Scientist: A proline set within a helix stands out at this site, among charged residues and small hydrophobic patches. The target is a globin from Schistocephalus solidus, possibly one domain of it, and the binder is an 80-residue minibinder.

Target: MAQLTEVQKTQLCVEWKQICKNKEDKYALGTEVFRLLFTKYPHYIRLFKRFRDLPNLDSIMQSAAFKAHAMRFIGAIDAIMENLDDESCLVELLKRLAEEHRPRGITENDFYKTLDVAYDALSPALKSDDARVALRQLFDTALSVIRQSLKEEDEKEREETAKSA

Starting binder: GESPAEARERINELIFRVVVSMLEKAESDEEGQFALSFYSLEELEASLRLARERLDPGDPKTRRIIRLLEEAIAKKKAAQ

Structure prediction before any mutation:
């Protein structure tokens, strides 16, 4: 965030709004992210109890549970894009994301792999190199915030366990 | 402002860009074919049309992409 120029932030936001105009776009973008994620890391399907037992990947990707998850994923990115100029709000959004996933055993490495795949799925839809560089830097910053939040949650848990013992 | 046909074409272009990027990054043709298996026949046919229209026909990368899409389409048709 601090390393992005105003030109880069503006270009990313402009191009993002061109490819993510409505809910159908969120579904399409999210579908491509998870299509690539499940292609590269098929074992991640097991994390999604609502659709993991469907008979094949085509059935999974047609399911309402998958559609809802794909749309929520892109919705989170959309909220991040809306707040590139508001660092404190952006950091809070990312901390809440980490807090929601920690109880499910989602690690910083899982976030890294997911954001790496998300970059591969989303960056081809951007037109300029400035926007692609900005997207990479945004995801690297997001991972850094998430990593720190997960570390802080681990420290709180150890501290509370020690007091209770 | 956007018609249904225009929206479908914009989504087709999104998918096409992802497909091209994914195939260029695939370490093998087998990895590419596995990834293409997750697309519908309609999505693959739209991507093939756009590949023929938009990519440089003299580029070896273009020829590989078109071949992989044609093979994936043939597989989908044989399964019907």
């Amino acid at each position: 965030m601090a390393q992005l120029t105003e030109v880069q932030k503006t270009q990313l936001c402009v191009e993002w709004k061109q490819i993510c105009k409505n809910k159908e776009d969120k579904y399409a973008l999210g579908t491509e992210v998870f299509r690539l994620l499940f292609t590269k890391y098929p074992h991640y399907i097991r994390l999604f109890k609502r659709f993991r037992d469907l008979p094949n990947l085509d059935s999974i990707m047609q399911s309402a549970a998958f559609k809802a998850h794909a749309m929520r994923f892109i919705g989170a990115i959309d909220a991040i894009m809306e707040n590139l100029d508001d660092e404190s709000c952006l950091v809070e959004l990312l901390k809440r994301l980490a807090e929601e996933h920690r109880p499910r055993g989602i690690t910083e490495n899982d976030f890294y792999k997911t954001l790496d795949v998300a970059y591969d799925a989303l960056s081809p839809a951007l037109k300029s190199d400035d926007a692609r560089v900005a997207l990479r830097q945004l995801f690297d910053t997001a991972l850094s915030v998430i990593r720190q939040s997960l570390k802080e949650e681990d420290e709180k848990e150890r501290e509370e366990t020690a007091k209770s013992a | 402002g956007e018609s249904p046909a225009e929206a479908r074409e914009r989504i087709n272009e999104l998918i096409f860009r992802v497909v091209v990027s994914m195939l260029e990054k695939a370490e093998s043709d087998e990895e590419g074919q596995f990834a293409l298996s997750f697309y519908s026949l309609e999505e693959l046919e739209a991507s093939l049309r756009l590949a023929r229209e938009r990519l440089d026909p003299g580029d070896p990368k273009t020829r590989r992409i078109i071949r992989l899409l044609e093979e994936a389409i043939a597989k989908k048709k044989a399964a019907q």

Colleague: That proline is the target's P124. All structures and binding effects here come from a computer model's assessment of the interface, and none is measured.

Scientist: What does R17Y/A35M do, in the binder's first and second helices?

Colleague: The start has no reliable pose, so neither old residue has known contacts. The predicted effect is positive, and this becomes the current lead. Y17 rests on the target's P124 and M35 on the target's T39. Both may supply useful nonpolar surface, though their contributions can't be separated.

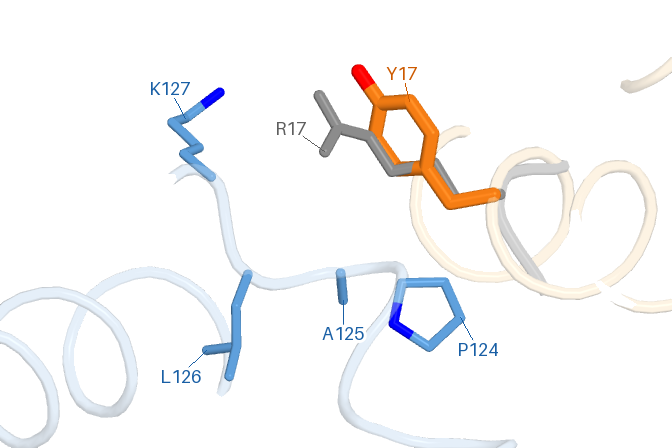
R17Y near the target's P124 and A125, with the old side chain gray, the new one orange and target residues blue. Throughout, dashed lines are the polar contacts of just the one model drawn; only those that persist from model to model count as bonds in the text.

Scientist: And V18L/Y39W?

Colleague: V18, in the first helix, packs against the target's E32 and A121. The binder's loop residue Y39 hydrogen-bonds to E32 and leans on the target's R35. The modelled interaction gets much weaker, with no dependable pose. Leucine may crowd its spot, and tryptophan lacks tyrosine's hydroxyl, so either could be responsible.

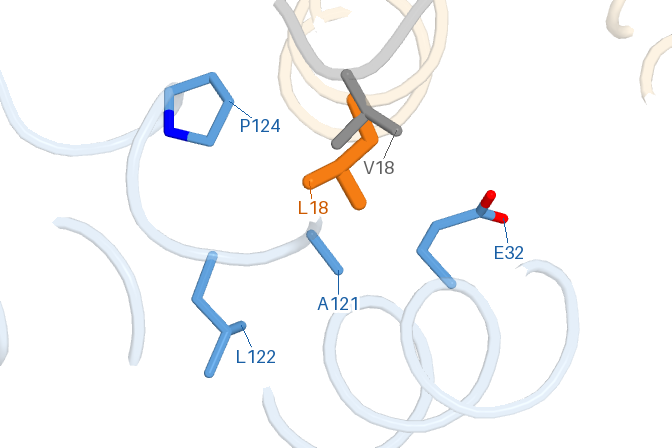
V18L with the target's E32, A121 and P124.

Scientist: What about Y17K, exchanging the ring that lies on the target's P124?

Colleague: Predicted affinity is essentially unchanged, and the lead keeps Y17. Lysine also lies on P124, so its hydrocarbon stretch can apparently stand in for the ring.

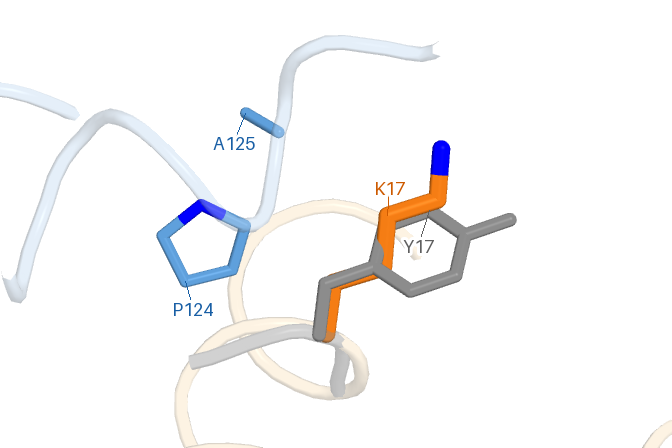
Y17K beside the target's P124 and A125.

Scientist: How does S21L fare?

Colleague: The binder's S21 touches the same proline from one helical turn along. The variant is expected to be a far weaker binder, and the model can't place it with confidence. There may be room only for a small side chain.

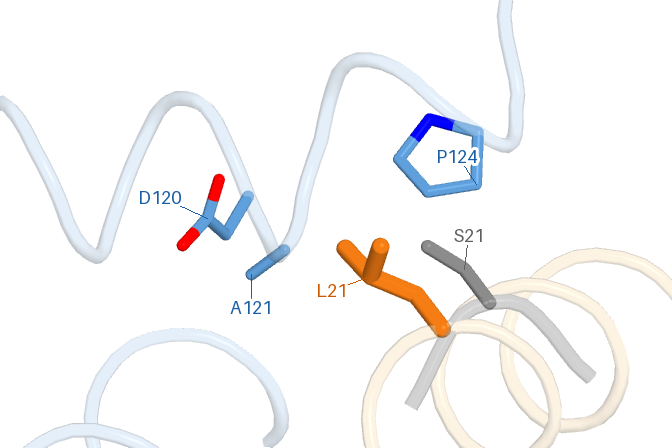
S21L with the target's D120, A121 and P124.

Scientist: Take R10W, earlier in that helix.

Colleague: R10 forms a salt bridge with the target's D25 and lies against the target's K21, despite their like charges. The predicted effect is strongly negative, and the pose becomes uncertain. Tryptophan can't pair with aspartate, which may be the cause, as may its bulk.

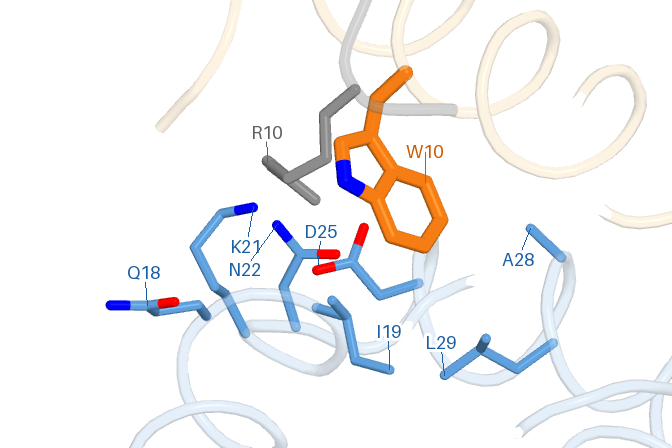
R10W among the target's K21, N22 and D25.

Scientist: And R10E/K25R?

Colleague: Besides R10's link to the target's D25, this alters the binder's K25, which bridges to the target's D120 from the other end of the helix. The pair is expected to reduce affinity sharply, and no reliable pose emerges. Glutamate could suit the target's K21, but would probably repel D25. K25R keeps its charge, and its own effect is unknown.

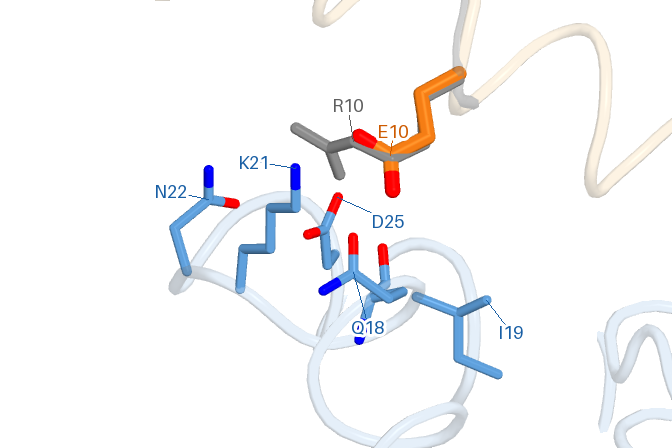
R10E, with the variant laid onto the earlier design's pose, near the target's K21 and D25.

Scientist: What does R10M give, with a flexible, neutral chain in place of the arginine at the target's D25?

Colleague: A much weaker modelled interaction, again without a settled pose. Methionine is long and slim, so tryptophan's bulk is unlikely to be the whole story. The missing positive charge is the common thread.

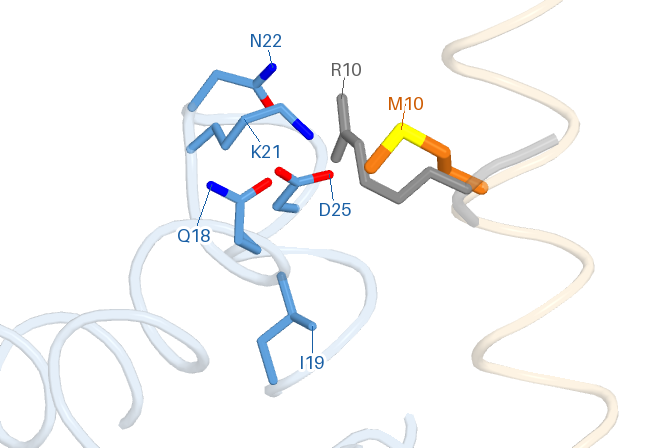
R10M near the target's K21, N22 and D25.

Scientist: Now I15R, in the middle of the first helix?

Colleague: I15 only grazes the target's E32. The replacement is expected to enhance affinity and joins the current lead. R15 makes a salt bridge with E32, which seems to outweigh its closeness to the target's positive R35.

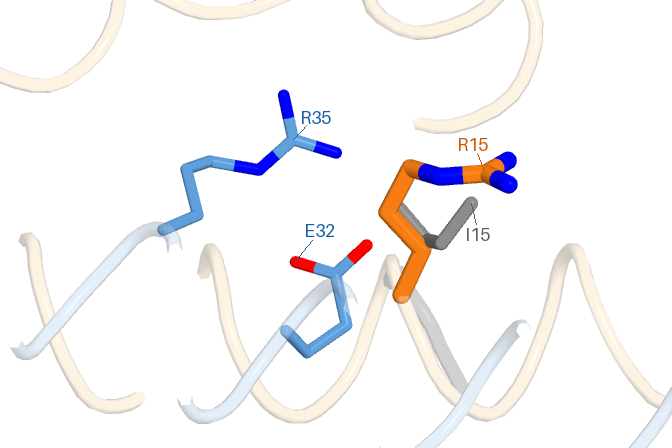
I15R with the target's E32 and R35.

Scientist: What happens with Y17F/K25I?

Colleague: Y17 sits on the target's P124, and the binder's K25 pairs with the target's D120. The predicted effect is heavily negative, leaving no trustworthy pose. Since position 17 tolerates lysine, I suspect the loss of K25's charge, but neither replacement appears alone.

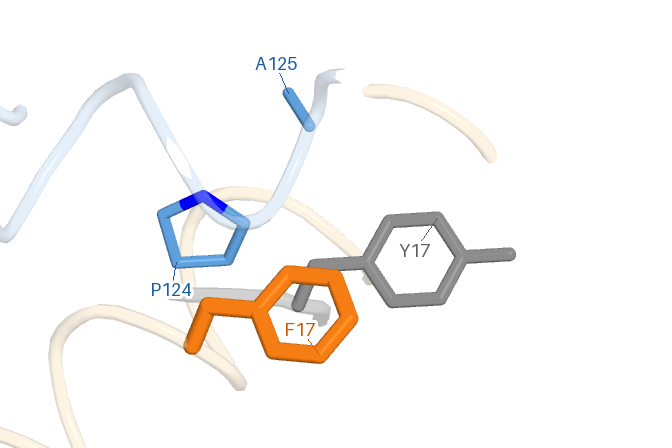
Y17F beside the target's P124 and A125.

Scientist: And V18A, shortening the valine against the target's E32 and A121?

Colleague: That variant is expected to be a weaker binder, and its placement is uncertain. Alanine probably leaves empty some space that valine fills.

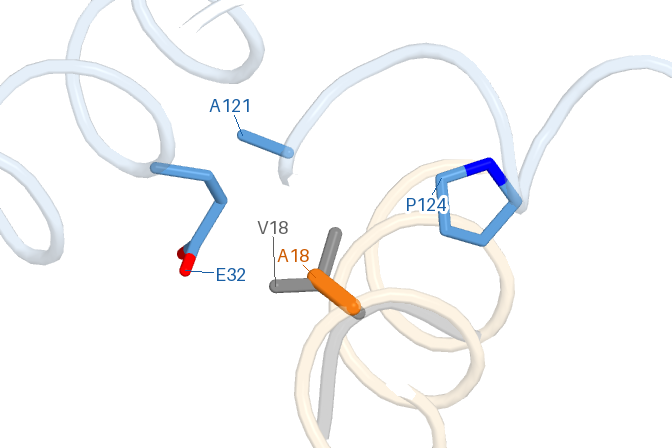
V18A with the target's E32, A121 and P124.

Scientist: What about F38R, in the second helix?

Colleague: F38 packs against the target's R35, T39 and L57, with a backbone hydrogen bond to R35. The modelled interaction gets much stronger, and R38 is carried forward. Arginine keeps the same contacts, so they don't explain the gain.

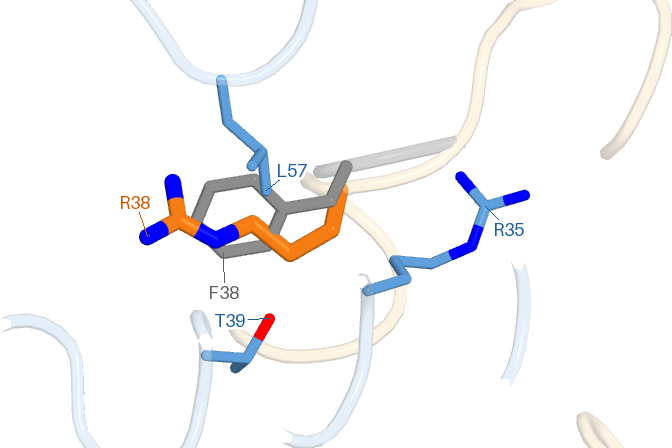
F38R with the target's R35, T39 and L57.

Scientist: How about A7Q/L14I, both in the first helix?

Colleague: A7 has no lasting contact with the target, while L14 rests on the target's L29. The predicted effect is positive, and both enter the current lead. Q7 hydrogen-bonds to the target's N22 and D25 and lies against E24, and I14 stays on L29. The binder's R10 now also packs on D25, and its Y17 on the target's A125. Glutamine's reach to that polar patch is a plausible reason, though a better fit from isoleucine could contribute.

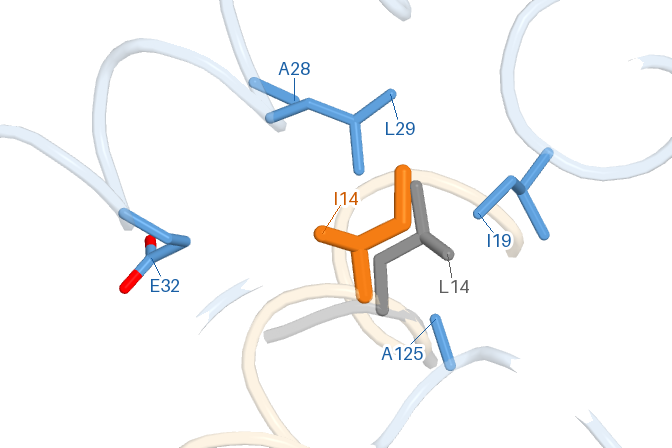
L14I with the target's A28, L29 and E32.

Scientist: And V18Y, putting a ring where valine meets the target's E32 and A121?

Colleague: It is expected to reduce affinity greatly. Y18 touches the target's L36, D120 and A121 but no longer E32, and the binder's Y39 loses its hydrogen bond to E32. The ring probably disturbs the fit around it. Together with the alanine and leucine variants, this suggests valine is about the size the spot accepts.

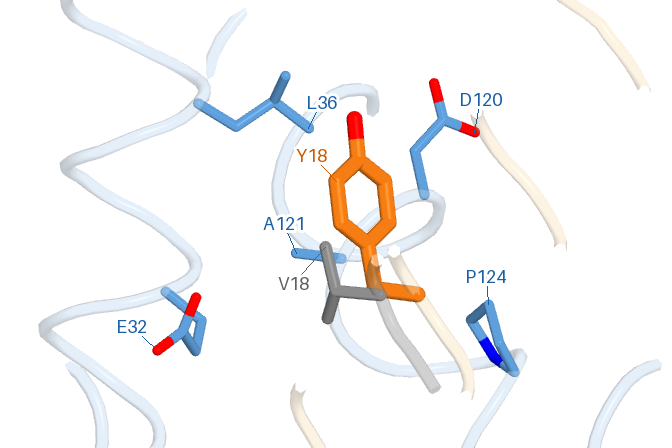
V18Y among the target's E32, L36, D120 and A121.

Scientist: What does R15K/E43D do?

Colleague: R15 packs on and bridges to the target's E32, while E43, in the binder's third helix, bridges to the target's R35. The modelled interaction holds about level, so the lead stays as it is. K15 still touches E32, near R35, but without the salt bridge. D43 keeps its bridge, and the binder's R38 gains a hydrogen bond to the target's T39. That may compensate, or keeping both charges may be enough.

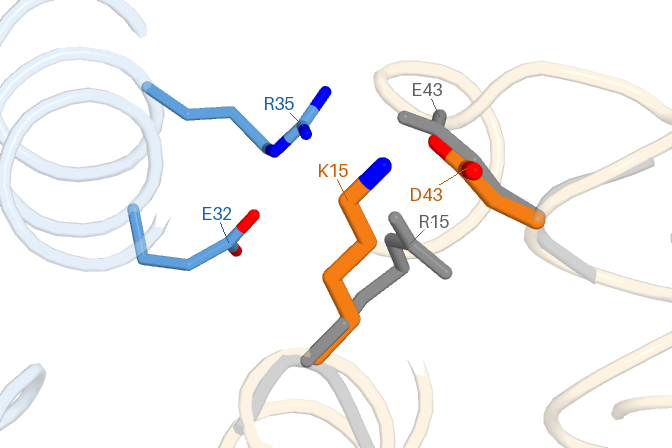
R15K/E43D with the target's E32 and R35.

Scientist: Take R10A, where the arginine now lies on the target's K21 and D25 and pairs with the latter.

Colleague: The variant is expected to be a much weaker binder. A10 hardly reaches either residue, and the binder's Q7 loses its hydrogen bonds to the target's N22 and D25. A new salt bridge from the binder's E2 to K21 doesn't make up for it. R10 appears to supply the charge and help hold its neighbour in place.

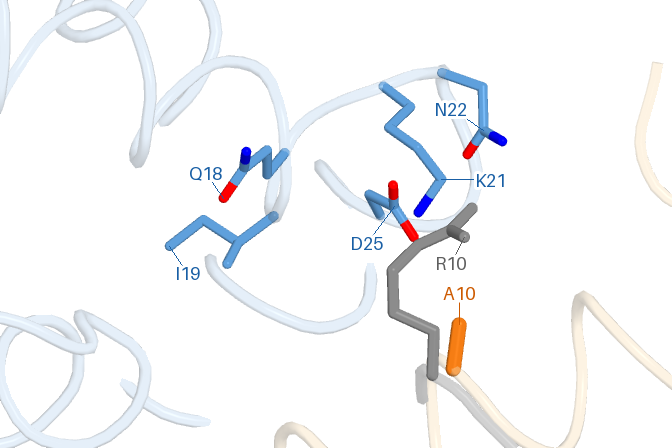
R10A near the target's K21, N22 and D25.

Scientist: And Q7R/Y17R?

Colleague: Q7 hydrogen-bonds to the target's N22 and D25 and touches E24, and Y17 covers the target's P124 and A125. The predicted effect is negative. R7 keeps only the contact with E24, and the binder's R10 stops packing on D25. R17 stays on P124 and hydrogen-bonds to its backbone, but leaves A125. Losing Q7's bonds may be the cause, though either replacement could matter.

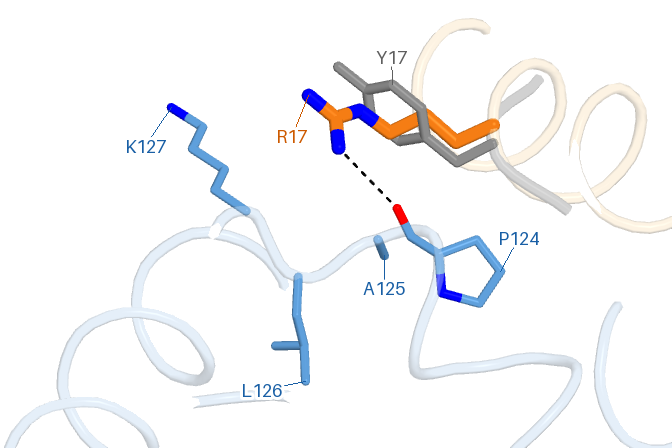
Y17R beside the target's P124 and A125.

Scientist: What does Y17F/K25I do in the current lead?

Colleague: Here Y17 lies on the target's P124 and A125, and the binder's K25 still pairs with the target's D120. The modelled interaction gets far weaker. F17 retains the packing, while I25 makes no steady contact. Farther off, the binder's Q7 loses its hydrogen bond to the target's D25, and R10 its packing there. This points to the lost D120 salt bridge, without excluding a role for the tyrosine hydroxyl.

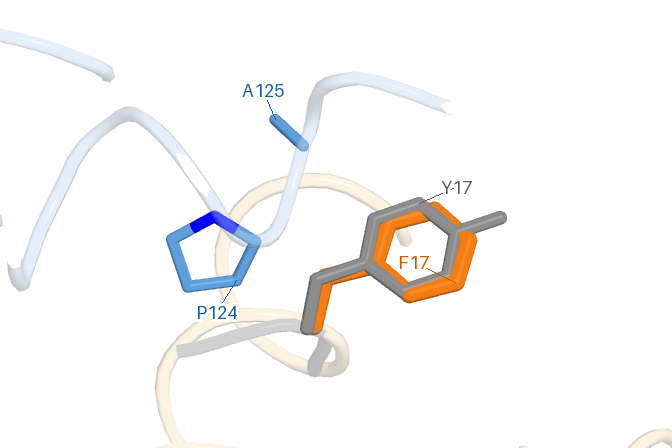
Y17F with the target's P124 and A125.

Scientist: Which design comes out best overall?

Colleague: The one carrying A7Q/L14I/I15R/R17Y/A35M/F38R. It is expected to be a far stronger binder than the start, and its modelled interface is confident.

Final binder: GESPAEQRERINEIRFYVVVSMLEKAESDEEGQFMLSRYSLEELEASLRLARERLDPGDPKTRRIIRLLEEAIAKKKAAQ

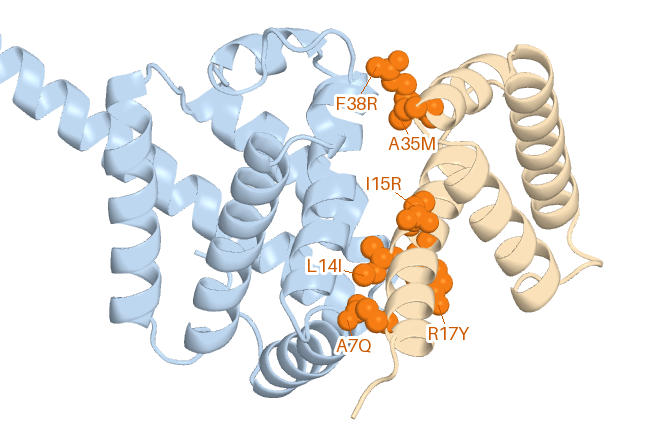
The whole final complex, with the target pale blue, the binder pale orange and side chains that differ from the start as orange spheres.

Scientist: So what does this target want from a binder?

Colleague: The predictions favor a first helix that lays positive side chains along the target's acidic residues: R10 at D25, arginine or perhaps lysine at position 15 by E32, and probably K25 at D120. They also favor Q7, whose amide reaches the target's N22 and D25. Between these, close packing comes from the binder's I11 on A28, I14 on L29, and V18 on E32 and A121. The target's P124 takes a small S21 and a tyrosine or lysine at binder position 17.

Beyond that helix, the binder's F34 and M35 cover the target's T39, and arginine is favored over phenylalanine at position 38. The binder's Y39 offers a hydrogen bond to E32, and an acidic residue at 43 pairs with the target's R35. The predictions argue against removing the positive charge at binder position 10, shrinking or enlarging V18, adding bulk at 21 and, less certainly, making 25 hydrophobic.